# Mutations in a 92-residue minibinder against a DUF4160 domain

## The starting design and how it sits

The target is a DUF4160 domain-containing protein from Geomonas, and the binder is a designed minibinder of 92 residues. Structures and outcomes alike are computed here: each result is a predicted change in binding, and none has been measured.

Target sequence: MPIISMFFGVIVYMFSHEEKGPSPPHVHAAYGDDYAIFSIQDGVLLEGKLPENKQILVQAWIEIHKEDLQADWCLAVSGQTPLPIKPLD

Starting design: MIEIKAEKAIKIADEVAKKYGLRIALIDEDSGEYNAYSVEIEDVKTGKIVLLLHLIIYDEEKGIYNAQLTPESESLKDADYVKEIKAALLAN

Backbone model:
Amino acid sequence: MPIISMFFGVIVYMFSHEEKGPSPPHVHAAYGDDYAIFSIQDGVLLEGKLPENKQILVQAWIEIHKEDLQADWCLAVSGQTPLPIKPLD
Amino acid sequence: MIEIKAEKAIKIADEVAKKYGLRIALIDEDSGEYNAYSVEIEDVKTGKIVLLLHLIIYDEEKGIYNAQLTPESESLKDADYVKEIKAALLAN
Repeated sequence: MPIISMFFGVIVYMFSHEEKGPSPPHVHAAYGDDYAIFSIQDGVLLEGKLPENKQILVQAWIEIHKEDLQADWCLAVSGQTPLPIKPLD
Repeated sequence: MIEIKAEKAIKIADEVAKKYGLRIALIDEDSGEYNAYSVEIEDVKTGKIVLLLHLIIYDEEKGIYNAQLTPESESLKDADYVKEIKAALLAN
């Protein structure tokens, strides 16, 4: 699972293969021992949770980079490595 | 904040994982933008990834990384292997 971005202590990563068949486009985020999964399309928290301030940052980053994330998702489901995306600064 | 050499962190994770019927399935070295390792730990019986160990470069000259454990489910956050790996990494 390659890291595609890091900002404000958050690690964002994406599977390079589908784990269990079709699923909505998503990213994984880790902050300390907390994890979360966010929809790429609308930024909705799908699973887990982060501290609220970190969750807001991830959701803003997703909205900013939605097209790049959709492209990375296409790479990942085809078994290719998603590319790094500019961190939130 | 767990500061540790990558080889030592991987060895600790491997030793504890084996006690619990887990194994390291993949070590993904990101030598590109982030200078990091992503260590994927799976349940041997199910083949599911249950834990990630991220090693993010902290001191390149000394080869020191920040280690971060991420359980891949809320129900796994308090698992004994998570606690044992975290404690062993802290005690390095």

The binder lies across the first strands of the target. In its strand 4, L52, H54 and I56 form a mostly nonpolar row over target residues M1, I3, M6, I11 and Y13. Beside them, loop residue Y34 packs against target I3, I4, S5 and M6, while its neighbor E33 rests on target P84. E40, in strand 3, hydrogen-bonds to the backbone of target M1. At the other edge, Q68 and T70 of strand 5 meet target G32, A30 and Y35. E72 hydrogen-bonds to target Y13, and K77 and K86 form salt bridges with target D34 and D33.

Each variant below is compared with the parent sequence, the best design so far, and replaces it only if it is predicted to bind better.

## D28E/E72M/L90E

This variant changes D28 in strand 2, E72 in a loop and L90 in helix 2. It is a better predicted binder than the starting design and becomes the parent sequence. D28 only grazes target M1 and P2, whereas E28 packs against M1 and hydrogen-bonds to its backbone. M72 gives up the hydrogen bond to target Y13 and packs against Y35 instead. Residue 90 has no steady contact before or after. The longer acid at 28 may simply reach M1 better, but the three mutations arrive together and cannot be credited separately.

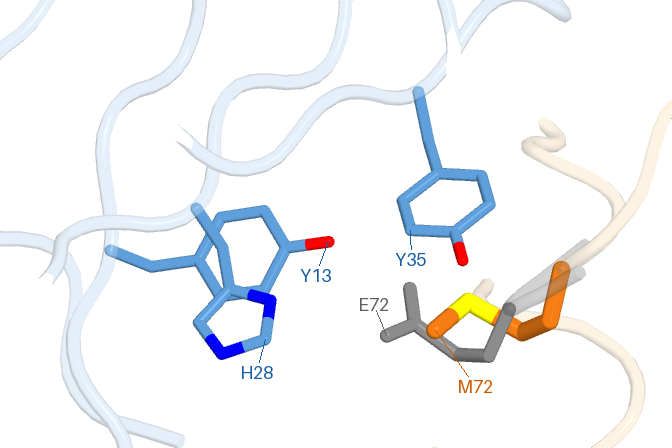
Close-up of E72M with target residues Y13, H28 and Y35; the old side chain is gray, the new one orange and the target blue. The close-ups each come from a single predicted structure, whose polar contacts are dashed; only those that persist from model to model count as bonds in the text.

## E28A/D30N/P71K

Here E28 and D30 of strand 2 and P71 of strand 5 change together. By the model, the variant is far less likely to bind, and the parent sequence stands. In the parent, E28 holds the backbone of target M1, D30 lightly touches I3, and P71 packs against D33. The model finds no reliable placement for the variant, so there are no new contacts to compare. Alanine cannot make the side-chain hydrogen bond of E28, a plausible part of the loss, though the other two mutations may contribute.

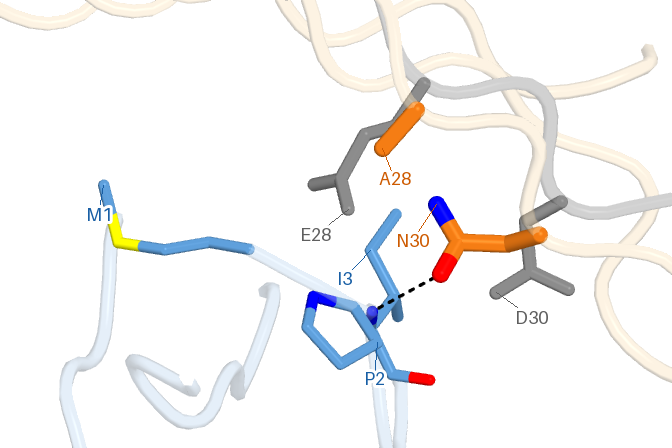
Close-up of D30N and E28A with target residues M1, P2 and I3.

## Y34W/I56V/P71Q

Loop residue Y34, strand 4 residue I56 and strand 5 residue P71 are replaced. Together the mutations are predicted to be harmless, with binding about the same as the parent's, which is kept. W34 still covers target I3, I4, S5, M6 and P84, adds P87, and hydrogen-bonds to the backbone of I3 rather than I4. V56 keeps its packing against target M6 and I11, while Q71 has only a loose hold on D33 and Y35. One large aromatic ring seems able to stand in for another at 34.

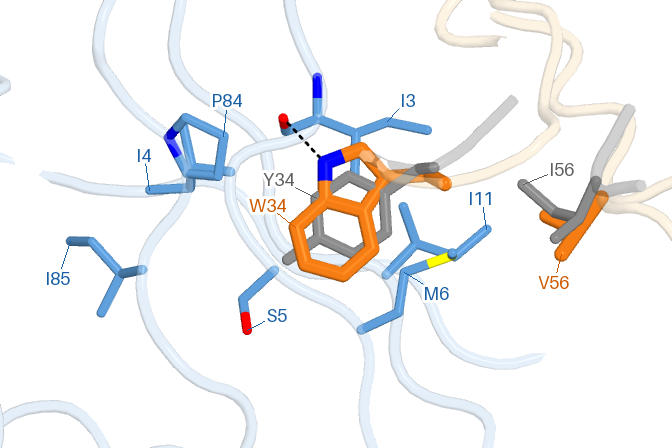
Close-up of Y34W and I56V with target residues I3, I4, S5, M6, I11, P84 and I85.

## Y34Q/K77R

This variant alters two loop positions, Y34 and K77. It is computed to be strongly unfavorable and is not carried forward. The parent's Y34 packs against target I3, I4, S5, M6 and P84, and K77 forms salt bridges with target D33 and D34. No dependable pose emerges for the variant. Arginine preserves the positive charge at 77, whereas glutamine removes the aromatic ring at 34, so the ring is the likelier loss, although the pair is not separated here.

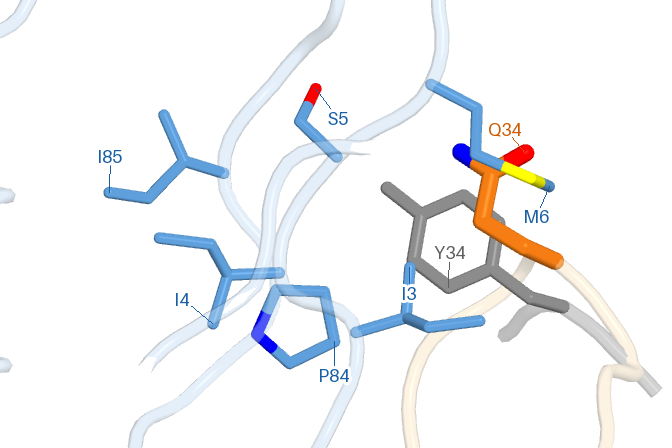
Close-up of Y34Q, laid onto the earlier design's pose, with target residues I3, I4, S5, M6, P84 and I85.

## E40L

A single mutation replaces E40 in strand 3 with leucine. It is expected to reduce affinity, and the parent sequence is retained. L40 still packs against target M1, but the hydrogen bond from E40 to that residue's backbone is gone, and Y34 also loses its contact with target P84. A nonpolar side chain can fill the space but cannot replace the polar interaction, which probably accounts for the drop.

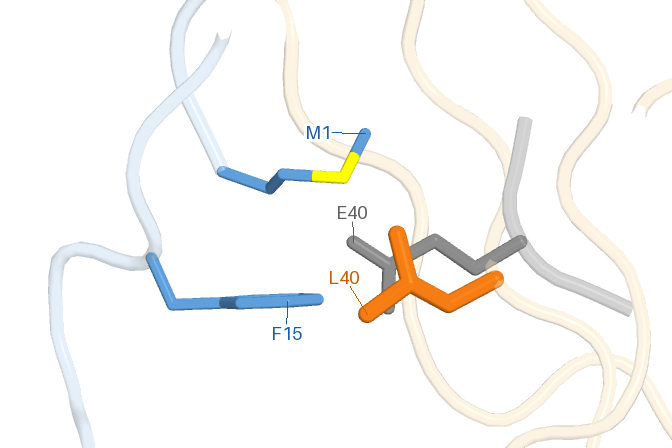
Close-up of E40L with target residues M1 and F15.

## E28I/Q68N/L69E

The mutations fall at E28 in strand 2 and at Q68 and L69 in strand 5. The variant is a far poorer predicted binder than the parent, which remains in place. E28 makes the hydrogen bond to target M1, Q68 packs against G32, and L69 brushes G32 and D33. None of this can be followed into the variant, whose pose is uncertain. A new negative charge at 69, close to target D33, is one possible cause; losing the acid at 28 is another.

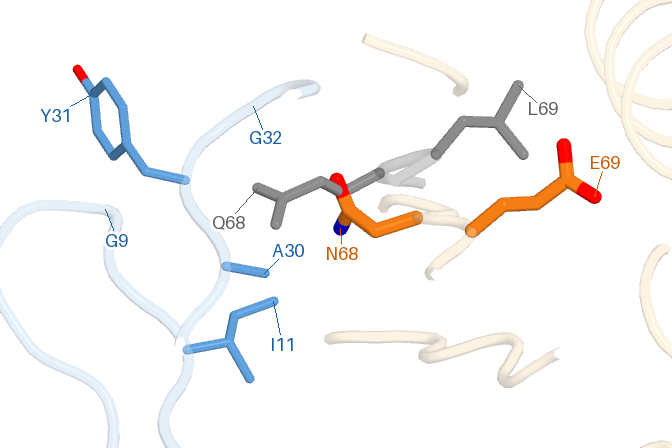
Close-up of Q68N and L69E with target residues G9, I11, A30, Y31 and G32.

## Y34A

Only loop residue Y34 changes, to alanine. This is predicted to be very harmful, so the parent sequence does not change. The tyrosine packs against five target residues, I3, I4, S5, M6 and P84, and hydrogen-bonds to the backbone of I4. With alanine, the model no longer places the binder with confidence. Because the mutation stands alone, the effect belongs to position 34: a small methyl group probably leaves this nonpolar patch largely uncovered.

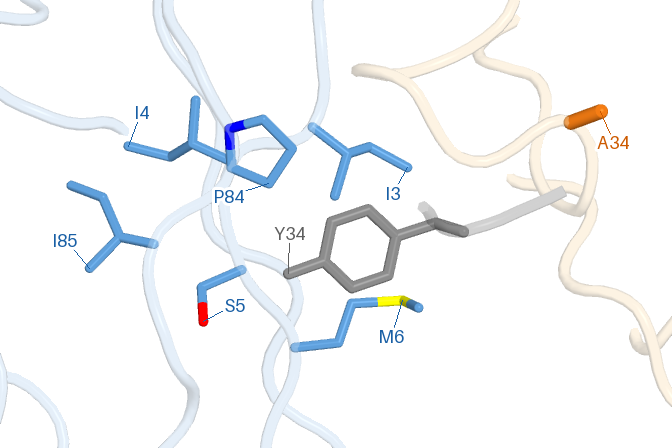
Close-up of Y34A, laid onto the earlier design's pose, with target residues I3, I4, S5, M6, P84 and I85.

## E33G/Y34S

Two neighboring loop residues, E33 and Y34, become glycine and serine. The variant is much less likely to bind, by the model, and is set aside. E33 rests on target P84 in the parent, next to the broad contact made by Y34. No trustworthy pose is available for comparison. Serine is small and polar, so it should cover the patch no better than alanine does; what G33 adds to the damage is unknown.

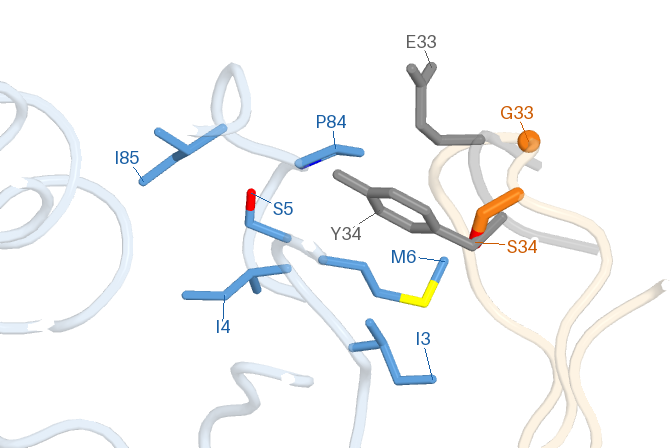
Close-up of Y34S and E33G with target residues I3, I4, S5, M6, P84 and I85.

## L52Q

L52, in strand 4, is replaced by glutamine. The change is computed to be highly unfavorable, and the parent sequence stays. L52 packs against target M1 and Y13, and the variant yields no settled pose to show what Q52 would do. As a single mutation, it points directly to this position. Burying a polar amide against largely nonpolar neighbors is a likely cost.

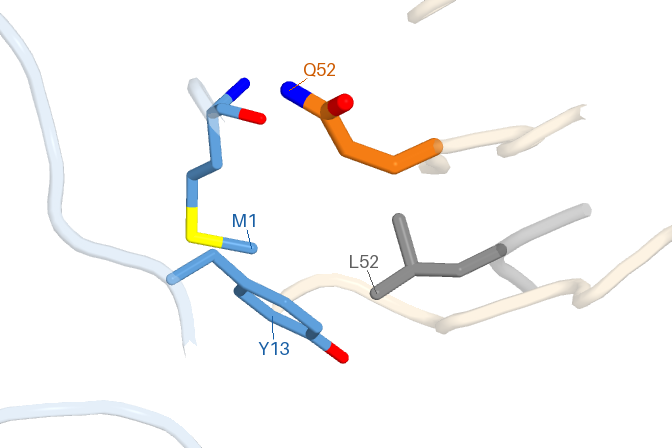
Close-up of L52Q with target residues M1 and Y13.

## E28M/L69E

E28 in strand 2 becomes methionine, and L69 in strand 5 becomes glutamate. Predicted binding falls sharply, and the parent is kept. Methionine is long enough to touch target M1 but lacks the acid that hydrogen-bonds to its backbone. E69 again places a negative charge near target D33. Either change could be responsible, and with no confident placement the contacts cannot decide between them.

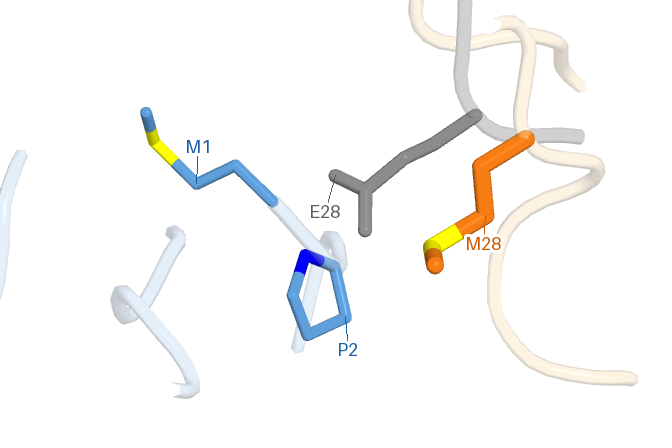
Close-up of E28M with target residues M1 and P2.

## I56L/M72Y

This variant combines I56L in strand 4 with M72Y in a loop. It is a poorer predicted binder, so neither mutation is adopted. L56 keeps the packing against target M6 and I11. M72 had packed against target Y35; Y72 makes only faint contact with K20, H28 and Y35. Y34 also loses its hydrogen bond to the backbone of target I4 and its contact with P84. The weaker contact at 72 may matter, but the two mutations are not separated.

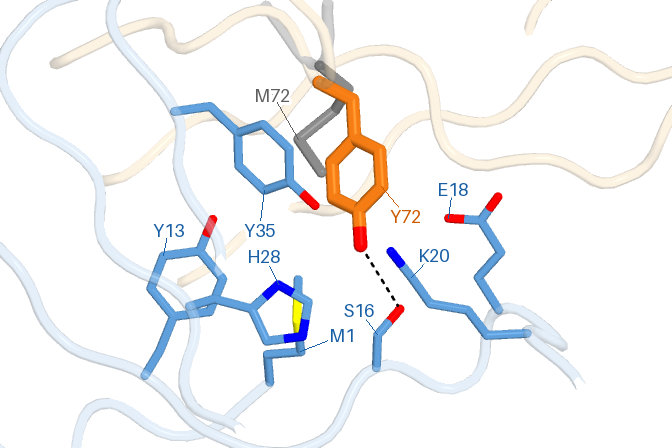
Close-up of M72Y with target residues M1, Y13, S16, E18, K20, H28 and Y35.

## L26N/Q68T

L26 in strand 2 and Q68 in strand 5 are exchanged for asparagine and threonine. The pair makes little difference to predicted binding, and the parent sequence is kept. N26 grazes target M1 just as L26 did. T68 loses the packing against target G32, while Y34 lets go of P84 and H54 of I3. Since the prediction hardly moves, these contacts are probably not critical ones.

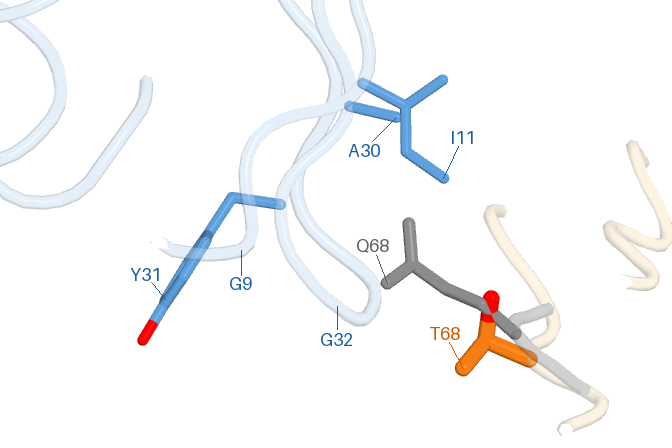
Close-up of Q68T with target residues G9, I11, A30, Y31 and G32.

## S38L

S38, in strand 3, becomes leucine. The mutation is predicted to be harmful, and serine remains. S38 lightly touches target M1 and I3, while L38 packs firmly against M1. That gain comes with losses elsewhere: E33 and Y34 both leave target P84, and H54 leaves I3. The bulkier side chain may disturb the fit of its neighbors.

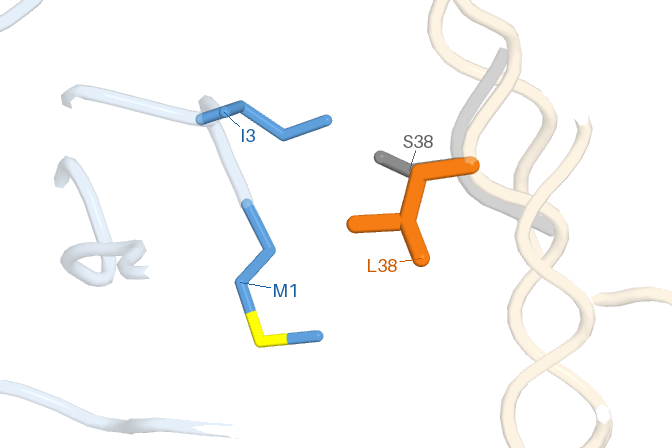
Close-up of S38L with target residues M1 and I3.

## Y34F/T70K/E74D

Three mutations are made: Y34F and E74D in loops, and T70K in strand 5. The variant is far less likely to bind, by the model, and the parent is unchanged. T70 packs against target A30, D33 and Y35 and hydrogen-bonds to the backbone of G32. E74 forms a salt bridge with target K49 despite lying near the like-charged D34. With no clear pose, the contacts do not show which mutation matters most, though lysine is a much larger, charged replacement for threonine.

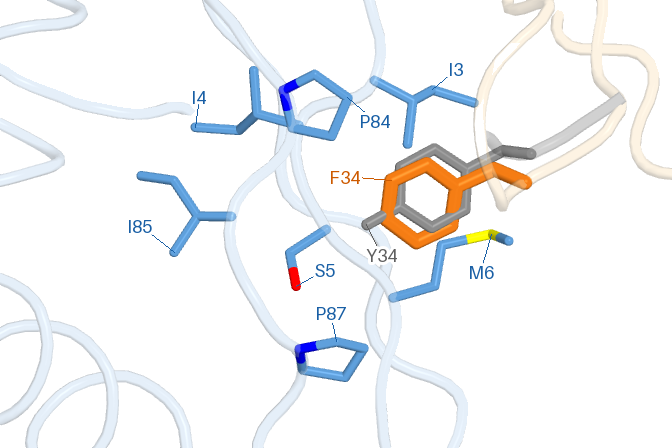
Close-up of Y34F with target residues I3, I4, S5, M6, P84, I85 and P87.

## Y34F

The same loop mutation is now made alone in the parent sequence. It is expected to enhance affinity, and F34 is carried forward. The ring still packs against target I3, I4, S5, M6 and P84, while the hydrogen bond to the backbone of I4 disappears. In this mostly nonpolar patch, the ring appears to matter more than the hydroxyl. The result also implies that the preceding failure stems from T70K, E74D or their combination with F34.

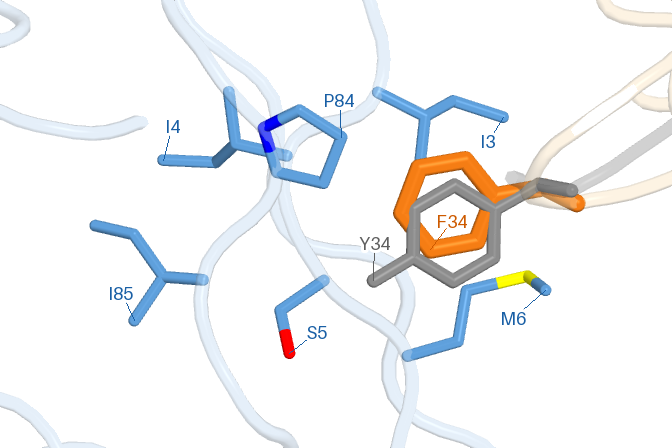
Close-up of Y34F with target residues I3, I4, S5, M6, P84 and I85.

## H54F/E60K

H54 in strand 4 becomes phenylalanine, and E60 in a loop becomes lysine. This is a better predicted binder than the F34 parent and takes its place. H54 packs against target I11 and Y13; F54 covers those and also M1, I3 and A30. Residue 60 has no steady contact in either design. Elsewhere, S38 now packs against target M1 and hydrogen-bonds to its backbone, and I49 reaches F15. The nonpolar ring at 54 is the likelier source of the gain, though E60K is not tested apart from it.

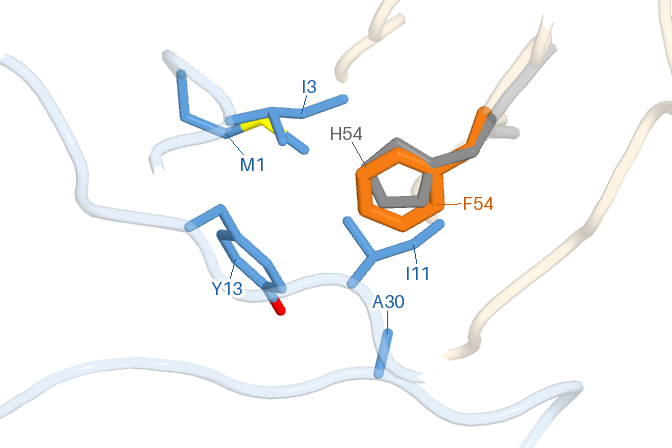
Close-up of H54F with target residues M1, I3, I11, Y13 and A30.

## F34Y/F54R/M72E

Loop residues F34 and M72 and strand 4 residue F54 change together. The result is computed to be severely unfavorable, and the new parent stands. Y34 and E72 both occur in the starting design, so neither is foreign to this interface. R54 is new, and it puts a positive charge where F54 packs against target M1, I3, I11, Y13 and A30. That makes it the leading suspect, but the variant has no reliable pose to confirm this.

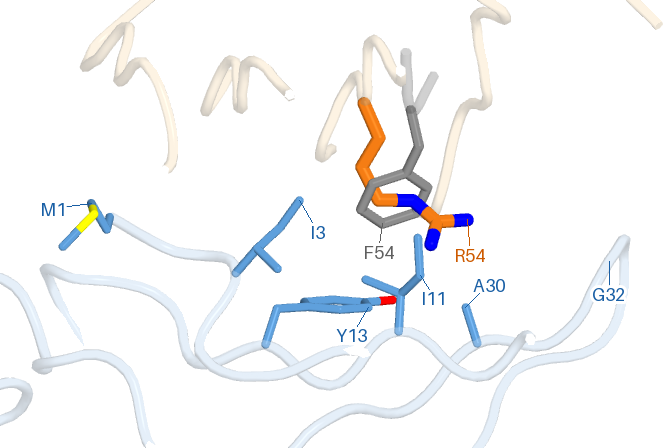
Close-up of F54R with target residues M1, I3, I11, Y13, A30 and G32.

## I49L/F54Y

I49, in a loop, becomes leucine, and F54, in strand 4, becomes tyrosine. The variant is a far poorer predicted binder, and the parent is retained. L49 loses target F15 and only skims M1. Y54 hydrogen-bonds to the backbone of target M1 and keeps I3, I11 and Y13, but no longer packs against M1 or A30. E28, S38 and E40 also lose their packing against M1. The added hydroxyl may suit this nonpolar site poorly, yet these contacts do not fully explain so large a drop.

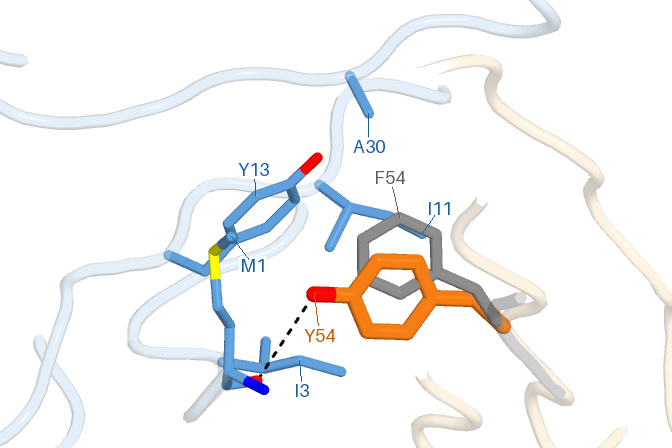
Close-up of F54Y with target residues M1, I3, I11, Y13 and A30.

## The final design

The best design overall is the parent that carries D28E, Y34F, H54F, E60K, E72M and L90E. By the model, it is far more likely to bind than the starting design.

Final design: MIEIKAEKAIKIADEVAKKYGLRIALIEEDSGEFNAYSVEIEDVKTGKIVLLLFLIIYDKEKGIYNAQLTPMSESLKDADYVKEIKAALEAN

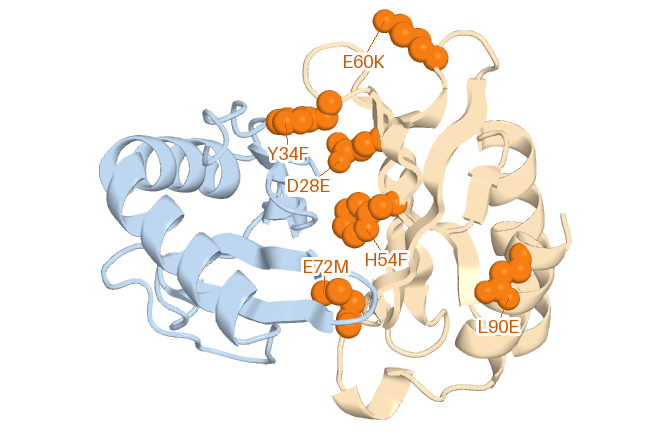
The whole final complex, with the target pale blue, the binder pale orange, and the side chains that differ from the start as orange spheres.

## What this target wants from a binder

The predictions favor a nonpolar center with polar contacts around it. Position 34 needs a large aromatic side chain to cover target I3, I4, S5, M6 and P84. Phenylalanine is favored over tyrosine, tryptophan appears tolerated, and alanine alone is enough to undo the predicted binding. Position 52 needs a nonpolar side chain such as leucine against target M1 and Y13, and glutamine should be avoided. At 54, phenylalanine looks best; arginine and tyrosine both appear in much poorer variants, though never alone. Isoleucine serves well at 56, where valine seems acceptable.

Around target M1, the predictions favor side chains that can hydrogen-bond to its backbone. Glutamate at 40 is preferred to leucine, and serine at 38 to the bulkier leucine. Glutamate at 28 is also the safer choice, since alanine, isoleucine and methionine all accompany large losses, but always alongside other mutations.

At the edge near target G32, D33 and D34, position 68 seems forgiving. K77 offers a positive charge that suits the two aspartates. A negative charge at 69 and a lysine at 70 are best avoided for now, because each appears only in failed combinations and its own effect remains unresolved.